Antibody variants against a protein adenylyltransferase

The binder covers a largely helical surface of a protein adenylyltransferase, where charged and hydrophobic side chains lie close together, along with a neighbouring strand. It is an antibody Fv, and its heavy chain (HC) and light chain (LC) are each numbered sequentially. Residues without a chain label belong to the target. All structures here are models, and all binding effects are predicted from them rather than measured.

Target: MHPLICEKISEIARVARRRRVRRLGIFGSATSDRFDPAASDIDFVVEFEPMTPAEHAEAYFGLAEDLARLFCRKIDLVERSAIRNPIFRESVEGTCKDVYAVA

Starting design: VH: QVQLVQSGAEVKKPGASVKVSCKASGYTSTIYPINWMRQAPGQGLEWMGWIYAELGLITYADKFQGRVTFTLDTSISTAYMELSRLRSDDTAVYYCARQGSFEDPTGTTFDIWGQGTLVTVSS VL: DVVMTQSPLSLPVTLGQPASISCRSSQSLVLVDGDNDLHWYLQKPGQSPQLLIYLASNRFSGVPDRFSGSGSGTDFTLKISRVEAEDVGVYYCMQNYNNRATFGQGTKLEIK

The two are predicted to dock like this:
């Protein structure tokens, strides 16, 4: 995991807790040696606590905004339960590294 | 009760290595980071680094990079700190401390400390 | 690394009188949500450090209300409203803003 992510791990946790995240991971280039800290987007995969559709929408867009601000760059936020393509799901789960999980 | 119990005092010669153990009880050790500090006689606290097994993260303070190794044996809930190529200025009390849960406001604090392990390095 | 500077380093105090300890960081400790990542510990003689104050101003569980913390950004203060004999020891401020913790030099509080 790139030092940029490690340096922010406690702030990621604070943002995730505030947005009622149950589990948050990174995947794709952010988990590889090819990550460019100056230019690369960061791909996140998220699982939220159970909540109403209105609360869920607020949490999703709020989290995306909070993470973009924290890392000062474009981020992509994928919801684990919304992945329909089985090949993409397997790829995400095979490369995913957790950066936050509720104990 | 929630506690960290460290291994006993050690006396080492310059050039040797020391491995200090830190056994956790009363909580799930993999979900809390373990930080290592040392305190030379009459001196302040110095952070050496941390291990967070749940996320597979290890960070060493720059001063110790290349000389220190952190490990965790989850089967016995025991963290280890190994310091190699010892020299006399490594004489200190070594502490392990549990970092709070990131879900809690205390998530960047060290809320449970071991009792300390004196390591003496002398010729 | 973030440098933490405490003042004074030695603090003799008369029982029942107030005490104040300053801590300054080389950079802002403000987290993205506005909290300050600054904590205070007490190491009593012969003991391991114990947490007193977290996030600049919050008392940890079991800490008497005569202890209070304040400050933001780079300047922080720990106050004891009335020093008791059990308050003797070395006080440390600590930041863990970037998950590379650093401590102040310590302030030794003694009863004079």
């Amino acid at each position: 995991m790139h030092p940029l992510i490690c340096e922010k791990i406690s702030e990621i946790a604070r943002v995730a807790r505030r947005r009622r995240v149950r589990r948050l991971g990174i995947f794709g280039s952010a988990t590889s040696d090819r990550f460019d800290p100056a230019a690369s987007d960061i791909d996140f995969v998220v699982e939220f606590e159970p909540m109403t559709p209105a609360e869920h929408a607020e949490a999703y867009f709020g989290l995306a905004e909070d993470l973009a601000r924290l890392f000062c760059r474009k981020i992509d936020l994928v919801e684990r339960s919304a992945i329909r393509n089985p090949i993409f799901r397997e790829s995400v789960e095979g490369t995913c590294k957790d950066v936050y999980a509720v104990a | 009760q929630v506690q960290l119990v460290q291994s006993g005092a050690e006396v080492k010669k310059p050039g040797a290595s020391v491995k200090v153990s830190c056994k956790a009880s009363g909580y799930t050790s993999t979900i809390y980071p373990i930080n290592w500090m040392r305190q030379a006689p009459g001196q302040g606290l110095e952070w050496m680094g941390w291990i967070y097994a749940e996320l597979g993260l290890i960070t060493y303070a720059d001063k110790f990079q290349g000389r220190v190794t952190f490990t965790l044996d989850t089967s016995i809930s025991t963290a280890y700190m190994e310091l190699s190529r010892l020299r006399s200025d490594d004489t200190a009390v070594y502490y392990c401390a549990r970092q709070g849960s990131f879900e809690d406001p205390t998530g960047t604090t060290f809320d449970i400390w071991g009792q300390g392990t004196l390591v003496t390095v002398s010729s | 690394d973030v440098v933490m500077t405490q003042s004074p380093l030695s603090l003799p105090v008369t029982l029942g009188q107030p005490a104040s300890i300053s801590c300054r960081s080389s950079q802002s400790l403000v987290l993205v949500d506005g909290d300050n990542d600054l904590h205070w510990y007490l190491q009593k003689p012969g003991q391991s450090p114990q947490l007193l104050i977290y996030l600049a101003s919050n008392r940890f569980s079991g800490v008497p209300d005569r202890f209070s913390g304040s400050g933001s950004g780079t300047d922080f203060t720990l106050k004891i409203s009335r020093v008791e004999a059990e308050d003797v020891g070395v006080y440390y401020c600590m930041q863990n803003y970037n998950n590379r913790a650093t401590f102040g030099q310590g302030t030794k509080l003694e009863i004079k």

At the outset, HC W50, HC L57 and HC F102 gather around the target's I9, while HC L55 lies against the strand. The light chain meets the helical stretch from C6 to R18. Each round is compared with the parent sequence, the best design up to that point.

Q: What does D to E at LC position 33 do?

A: It is expected to leave affinity about the same. The aspartate in CDR-L1 forms salt bridges with R14 and R18, while the longer glutamate pairs only with R18. Keeping a negative charge near these arginines may be enough. The parent sequence stays.

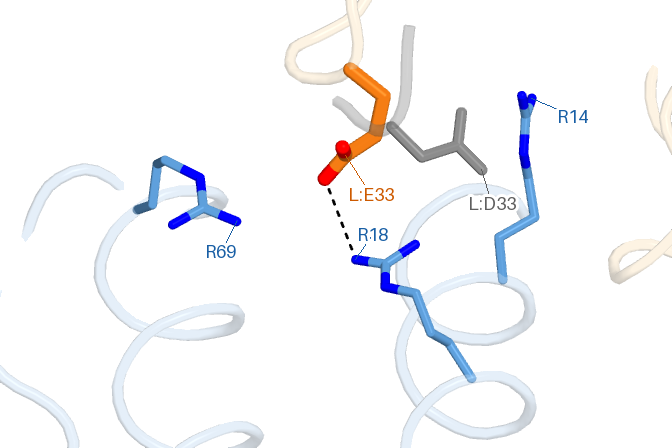
D to E at LC position 33, with the old side chain gray, the new one orange and the target's R14, R18 and R69 blue. In every panel, a dashed line is a polar contact in that particular model; only those that persist from model to model count as bonds in the text.

Q: How does N to W at LC position 99 fare?

A: A large reduction in affinity is expected. The asparagine in CDR-L3 hydrogen-bonds to S10 and to the backbone of C6 and E7. With tryptophan, no reliable bound arrangement emerges, perhaps because the rings cannot fit so close to the helix.

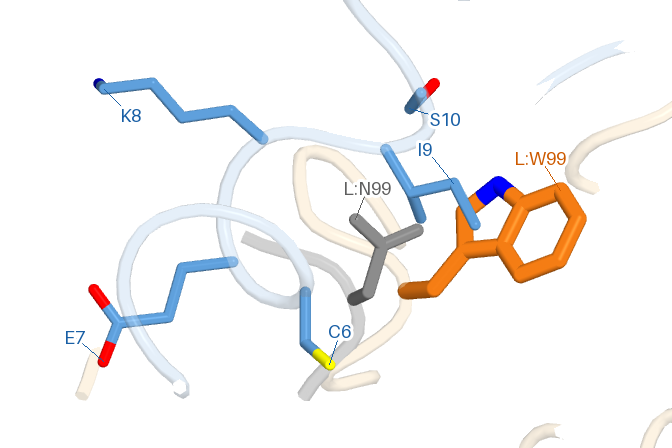
N to W at LC position 99, beside target residues C6 to S10.

Q: What about V to I at LC position 32?

A: This replacement is expected to enhance affinity, and it enters the parent sequence. Like valine, isoleucine in this CDR-L1 position touches E11 and hydrogen-bonds to it through its own backbone. It also reaches V15, R69 and L70, so the extra carbon probably buries more nonpolar surface.

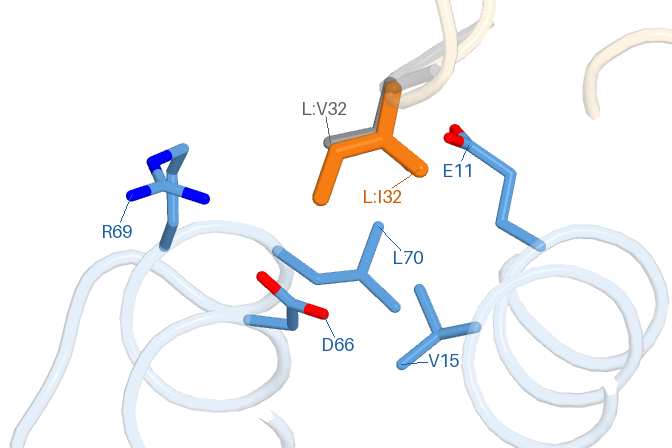
V to I at LC position 32, among the target's E11, V15, D66, R69 and L70.

Q: What follows from L to I at HC position 55 together with N to Y at LC position 99?

A: The pair is expected to hurt badly. In the parent sequence, the CDR-H2 leucine rests on I9, D98 and V99, and the asparagine bonds to the helix backbone. The variant cannot be placed with confidence. The tryptophan result casts suspicion on tyrosine, but neither replacement is isolated here.

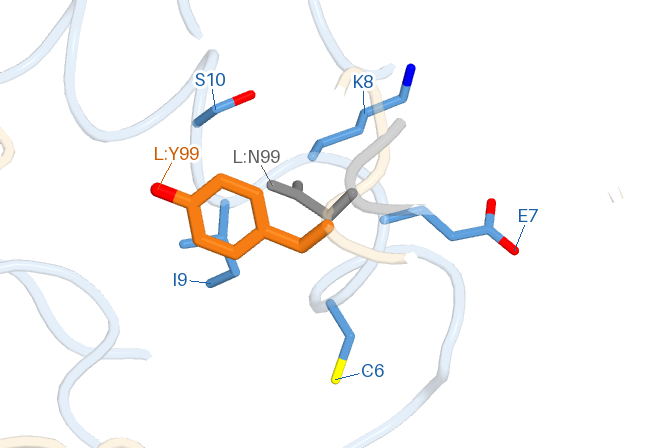
N to Y at LC position 99, beside target residues C6 to S10.

Q: And S to F at HC position 29 with G to D at HC position 56?

A: Together they are expected to help, and both are carried forward. HC position 29, in CDR-H1, has no lasting target contact before or after. In CDR-H2, the aspartate grazes K97 where glycine has no steady partner, and neighbouring HC L55 gains a backbone hydrogen bond to K97. The loop may settle better against the strand, though the credit cannot be assigned to either replacement.

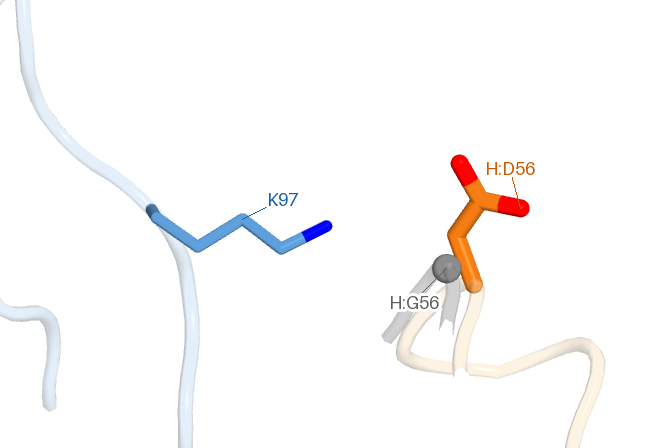
G to D at HC position 56, near the target's K97.

Q: What comes of I to P at LC position 32 with Y to N at LC position 97?

A: Affinity is expected to fall sharply. Both original residues hydrogen-bond through their backbones, LC I32 to E11 and LC Y97, in CDR-L3, to S10. The variant yields no trustworthy complex. Proline lacks an amide hydrogen and restricts loop shape, which could be responsible, but losing the tyrosine may matter too.

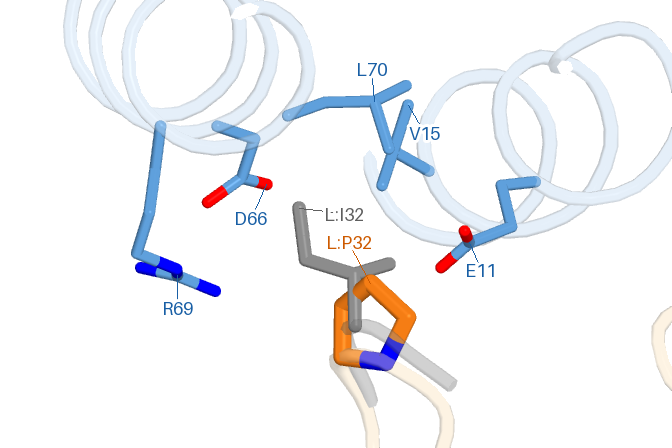
I to P at LC position 32, laid onto the parent's pose near the target's E11, V15, D66, R69 and L70.

Q: What does N to D at LC position 99 do?

A: It is expected to enhance affinity and joins the parent sequence. Asparagine's hydrogen bonds to the C6 and E7 backbone give way to bonds with the I9 and S10 backbone and the S10 side chain. The aspartate also nestles against E7, I9 and S10. Elsewhere, LC R100 meets E7 and LC I32 loses its packing against E11. A carboxylate plausibly suits the exposed amide groups at the start of a helix.

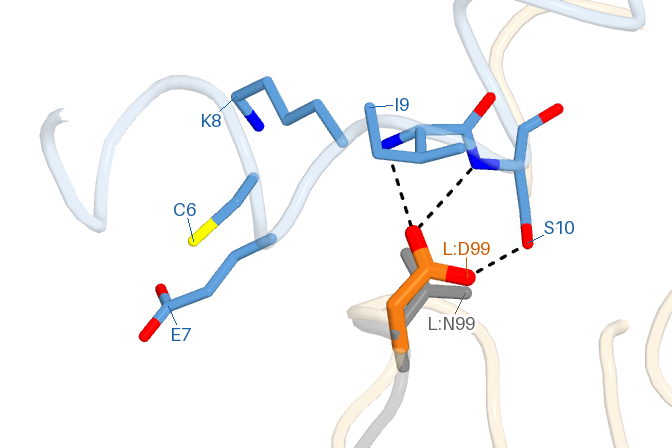
N to D at LC position 99, beside target residues C6 to S10.

Q: How does D to E at LC position 35 compare?

A: Little change in affinity is expected, so aspartate stays. Its salt bridge from CDR-L1 to R14 dwindles to a glancing contact with glutamate, which suggests that this particular bridge is dispensable.

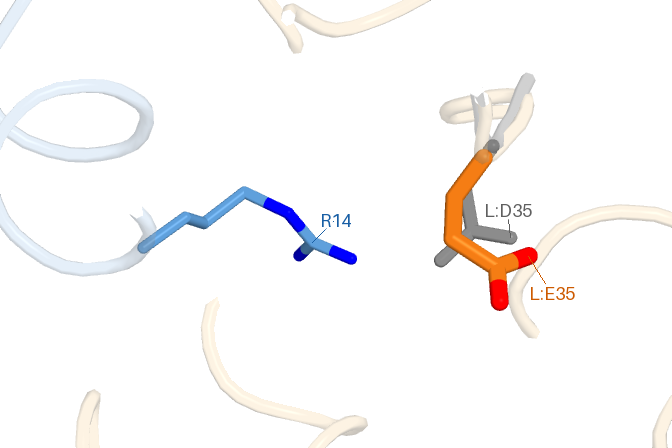
D to E at LC position 35, near the target's R14.

Q: What about L to F at HC position 55 with D to N at LC position 99?

A: This combination is expected to reduce affinity. Phenylalanine still covers D98, V99 and Y100, but the backbone bonds from HC positions 55 and 56 to K97 disappear. Asparagine returns to its earlier bonds, giving up those to the I9 and S10 backbone. Because that undoes a favorable replacement, phenylalanine's own effect is uncertain.

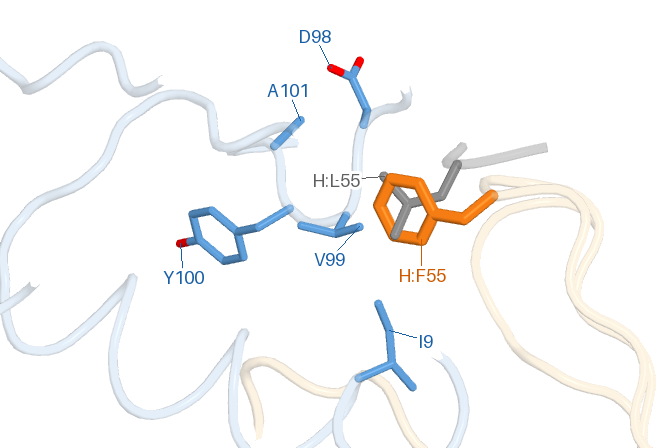
L to F at HC position 55, by the target's I9 and D98 to A101.

Q: How does D to T at LC position 99 fare?

A: Threonine is expected to hurt. It offers just a hydrogen bond to the C6 backbone in place of aspartate's close fit. Contacts gained elsewhere, including a backbone bond from LC Y97 to S10, apparently do not compensate. A branched side chain may sit awkwardly here.

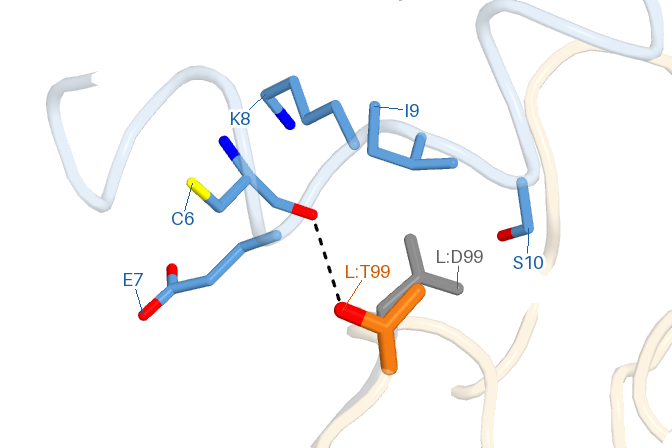
D to T at LC position 99, beside target residues C6 to S10.

Q: What follows from R to I at LC position 100?

A: Reduced affinity is expected. The CDR-L3 arginine lies against E7, whereas isoleucine finds no steady partner. LC N98 picks up contacts with E7 and K8, but the binder loses others with V15, K97 and Y100. A long, positive side chain probably suits the acidic E7 better.

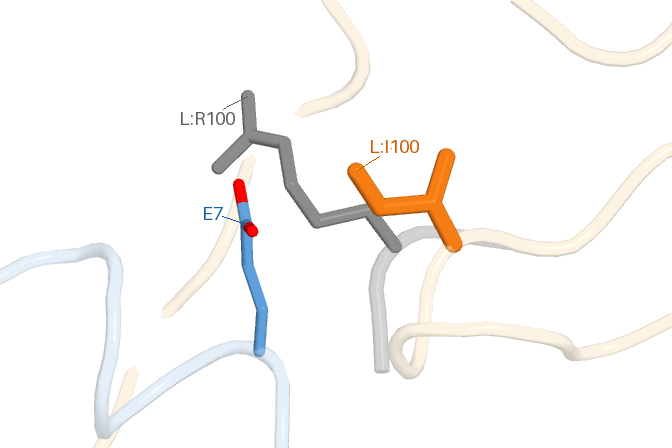
R to I at LC position 100, near the target's E7.

Q: And F to L at HC position 102?

A: The expected effect is roughly neutral, and phenylalanine stays. Its ring in CDR-H3 spans I9, S10 and A13, while leucine reaches only S10. The contacts do not explain why this loss is tolerated.

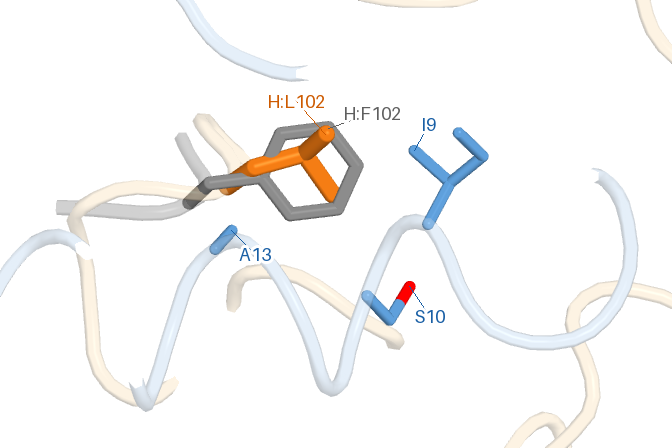
F to L at HC position 102, by the target's I9, S10 and A13.

Q: What does L to Y at LC position 31 do?

A: It is expected to reduce affinity greatly. The CDR-L1 leucine fits against E11 and R14, and with tyrosine the binder finds no convincing placement. The space may be too tight for a rigid ring.

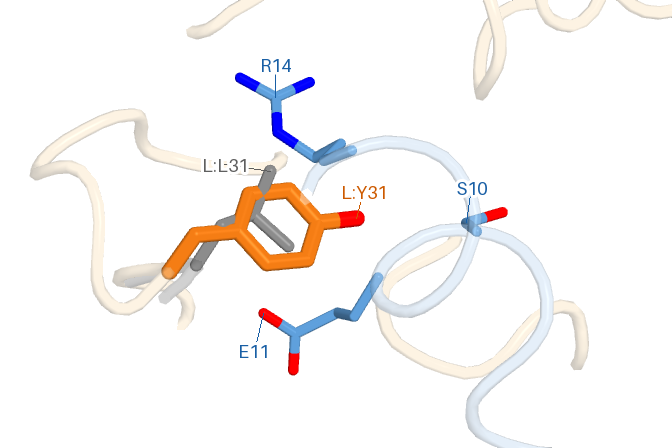
L to Y at LC position 31, laid onto the parent's pose near the target's S10, E11 and R14.

Q: What comes of L to F at LC position 31 with D to Y at LC position 99?

A: These replacements are expected to hurt severely. They remove the leucine beside E11 and R14 and the aspartate at the start of the helix, and no dependable complex results. Rings have fared poorly at both positions, so either could be responsible.

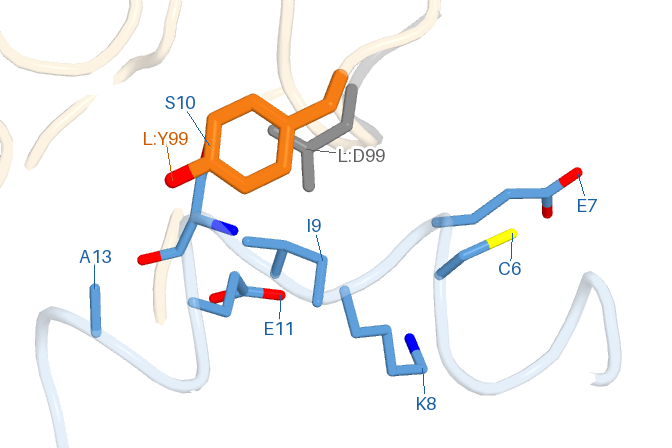
D to Y at LC position 99, laid onto the parent's pose near the target's C6 to E11 and A13.

Q: How does D to Q at LC position 99 compare?

A: Affinity is expected to hold about level, and aspartate stays. Glutamine only brushes C6, E7 and S10, without aspartate's hydrogen bonds. However, LC I32 regains its packing against E11 and LC Y97 its backbone bond to S10, which may offset the loss. Threonine brings those gains too, so contacts explain this only partly.

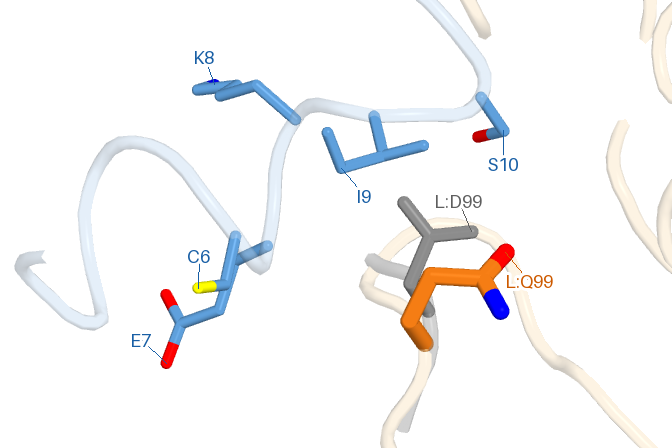
D to Q at LC position 99, beside target residues C6 to S10.

The best design overall carries S to F at HC position 29, G to D at HC position 56, V to I at LC position 32 and N to D at LC position 99. Together these are expected to enhance affinity greatly over the start, with moderate confidence in the modelled interface.

Final design: VH: QVQLVQSGAEVKKPGASVKVSCKASGYTFTIYPINWMRQAPGQGLEWMGWIYAELDLITYADKFQGRVTFTLDTSISTAYMELSRLRSDDTAVYYCARQGSFEDPTGTTFDIWGQGTLVTVSS VL: DVVMTQSPLSLPVTLGQPASISCRSSQSLVLIDGDNDLHWYLQKPGQSPQLLIYLASNRFSGVPDRFSGSGSGTDFTLKISRVEAEDVGVYYCMQNYNDRATFGQGTKLEIK

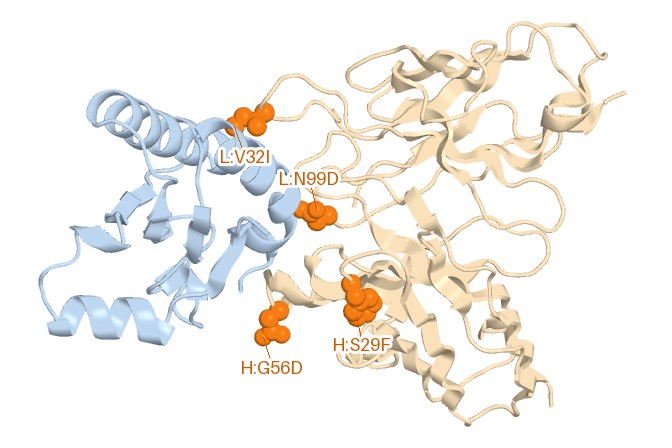
The whole final complex, with the target pale blue, the binder pale orange and side chains that differ from the start as orange spheres.

Against this target, the predictions favor a close fit along the helix: leucine at LC position 31 against E11 and R14, isoleucine at LC position 32 reaching V15 and L70, and arginine at LC position 100 beside E7. LC position 99 suits aspartate, with glutamine about equal, so a charge seems optional. Either acidic residue serves at LC positions 33 and 35, and phenylalanine or leucine at HC position 102. HC W50 and HC L57 cover I9, though neither is varied, while HC L55 and HC D56 hold the strand, the latter favored in company with HC F29.

The predictions argue most strongly against aromatic rings at LC positions 31 and 99. They also disfavor threonine at LC position 99 and isoleucine at LC position 100, and they cast doubt on proline at LC position 32, which is tried only in a pair.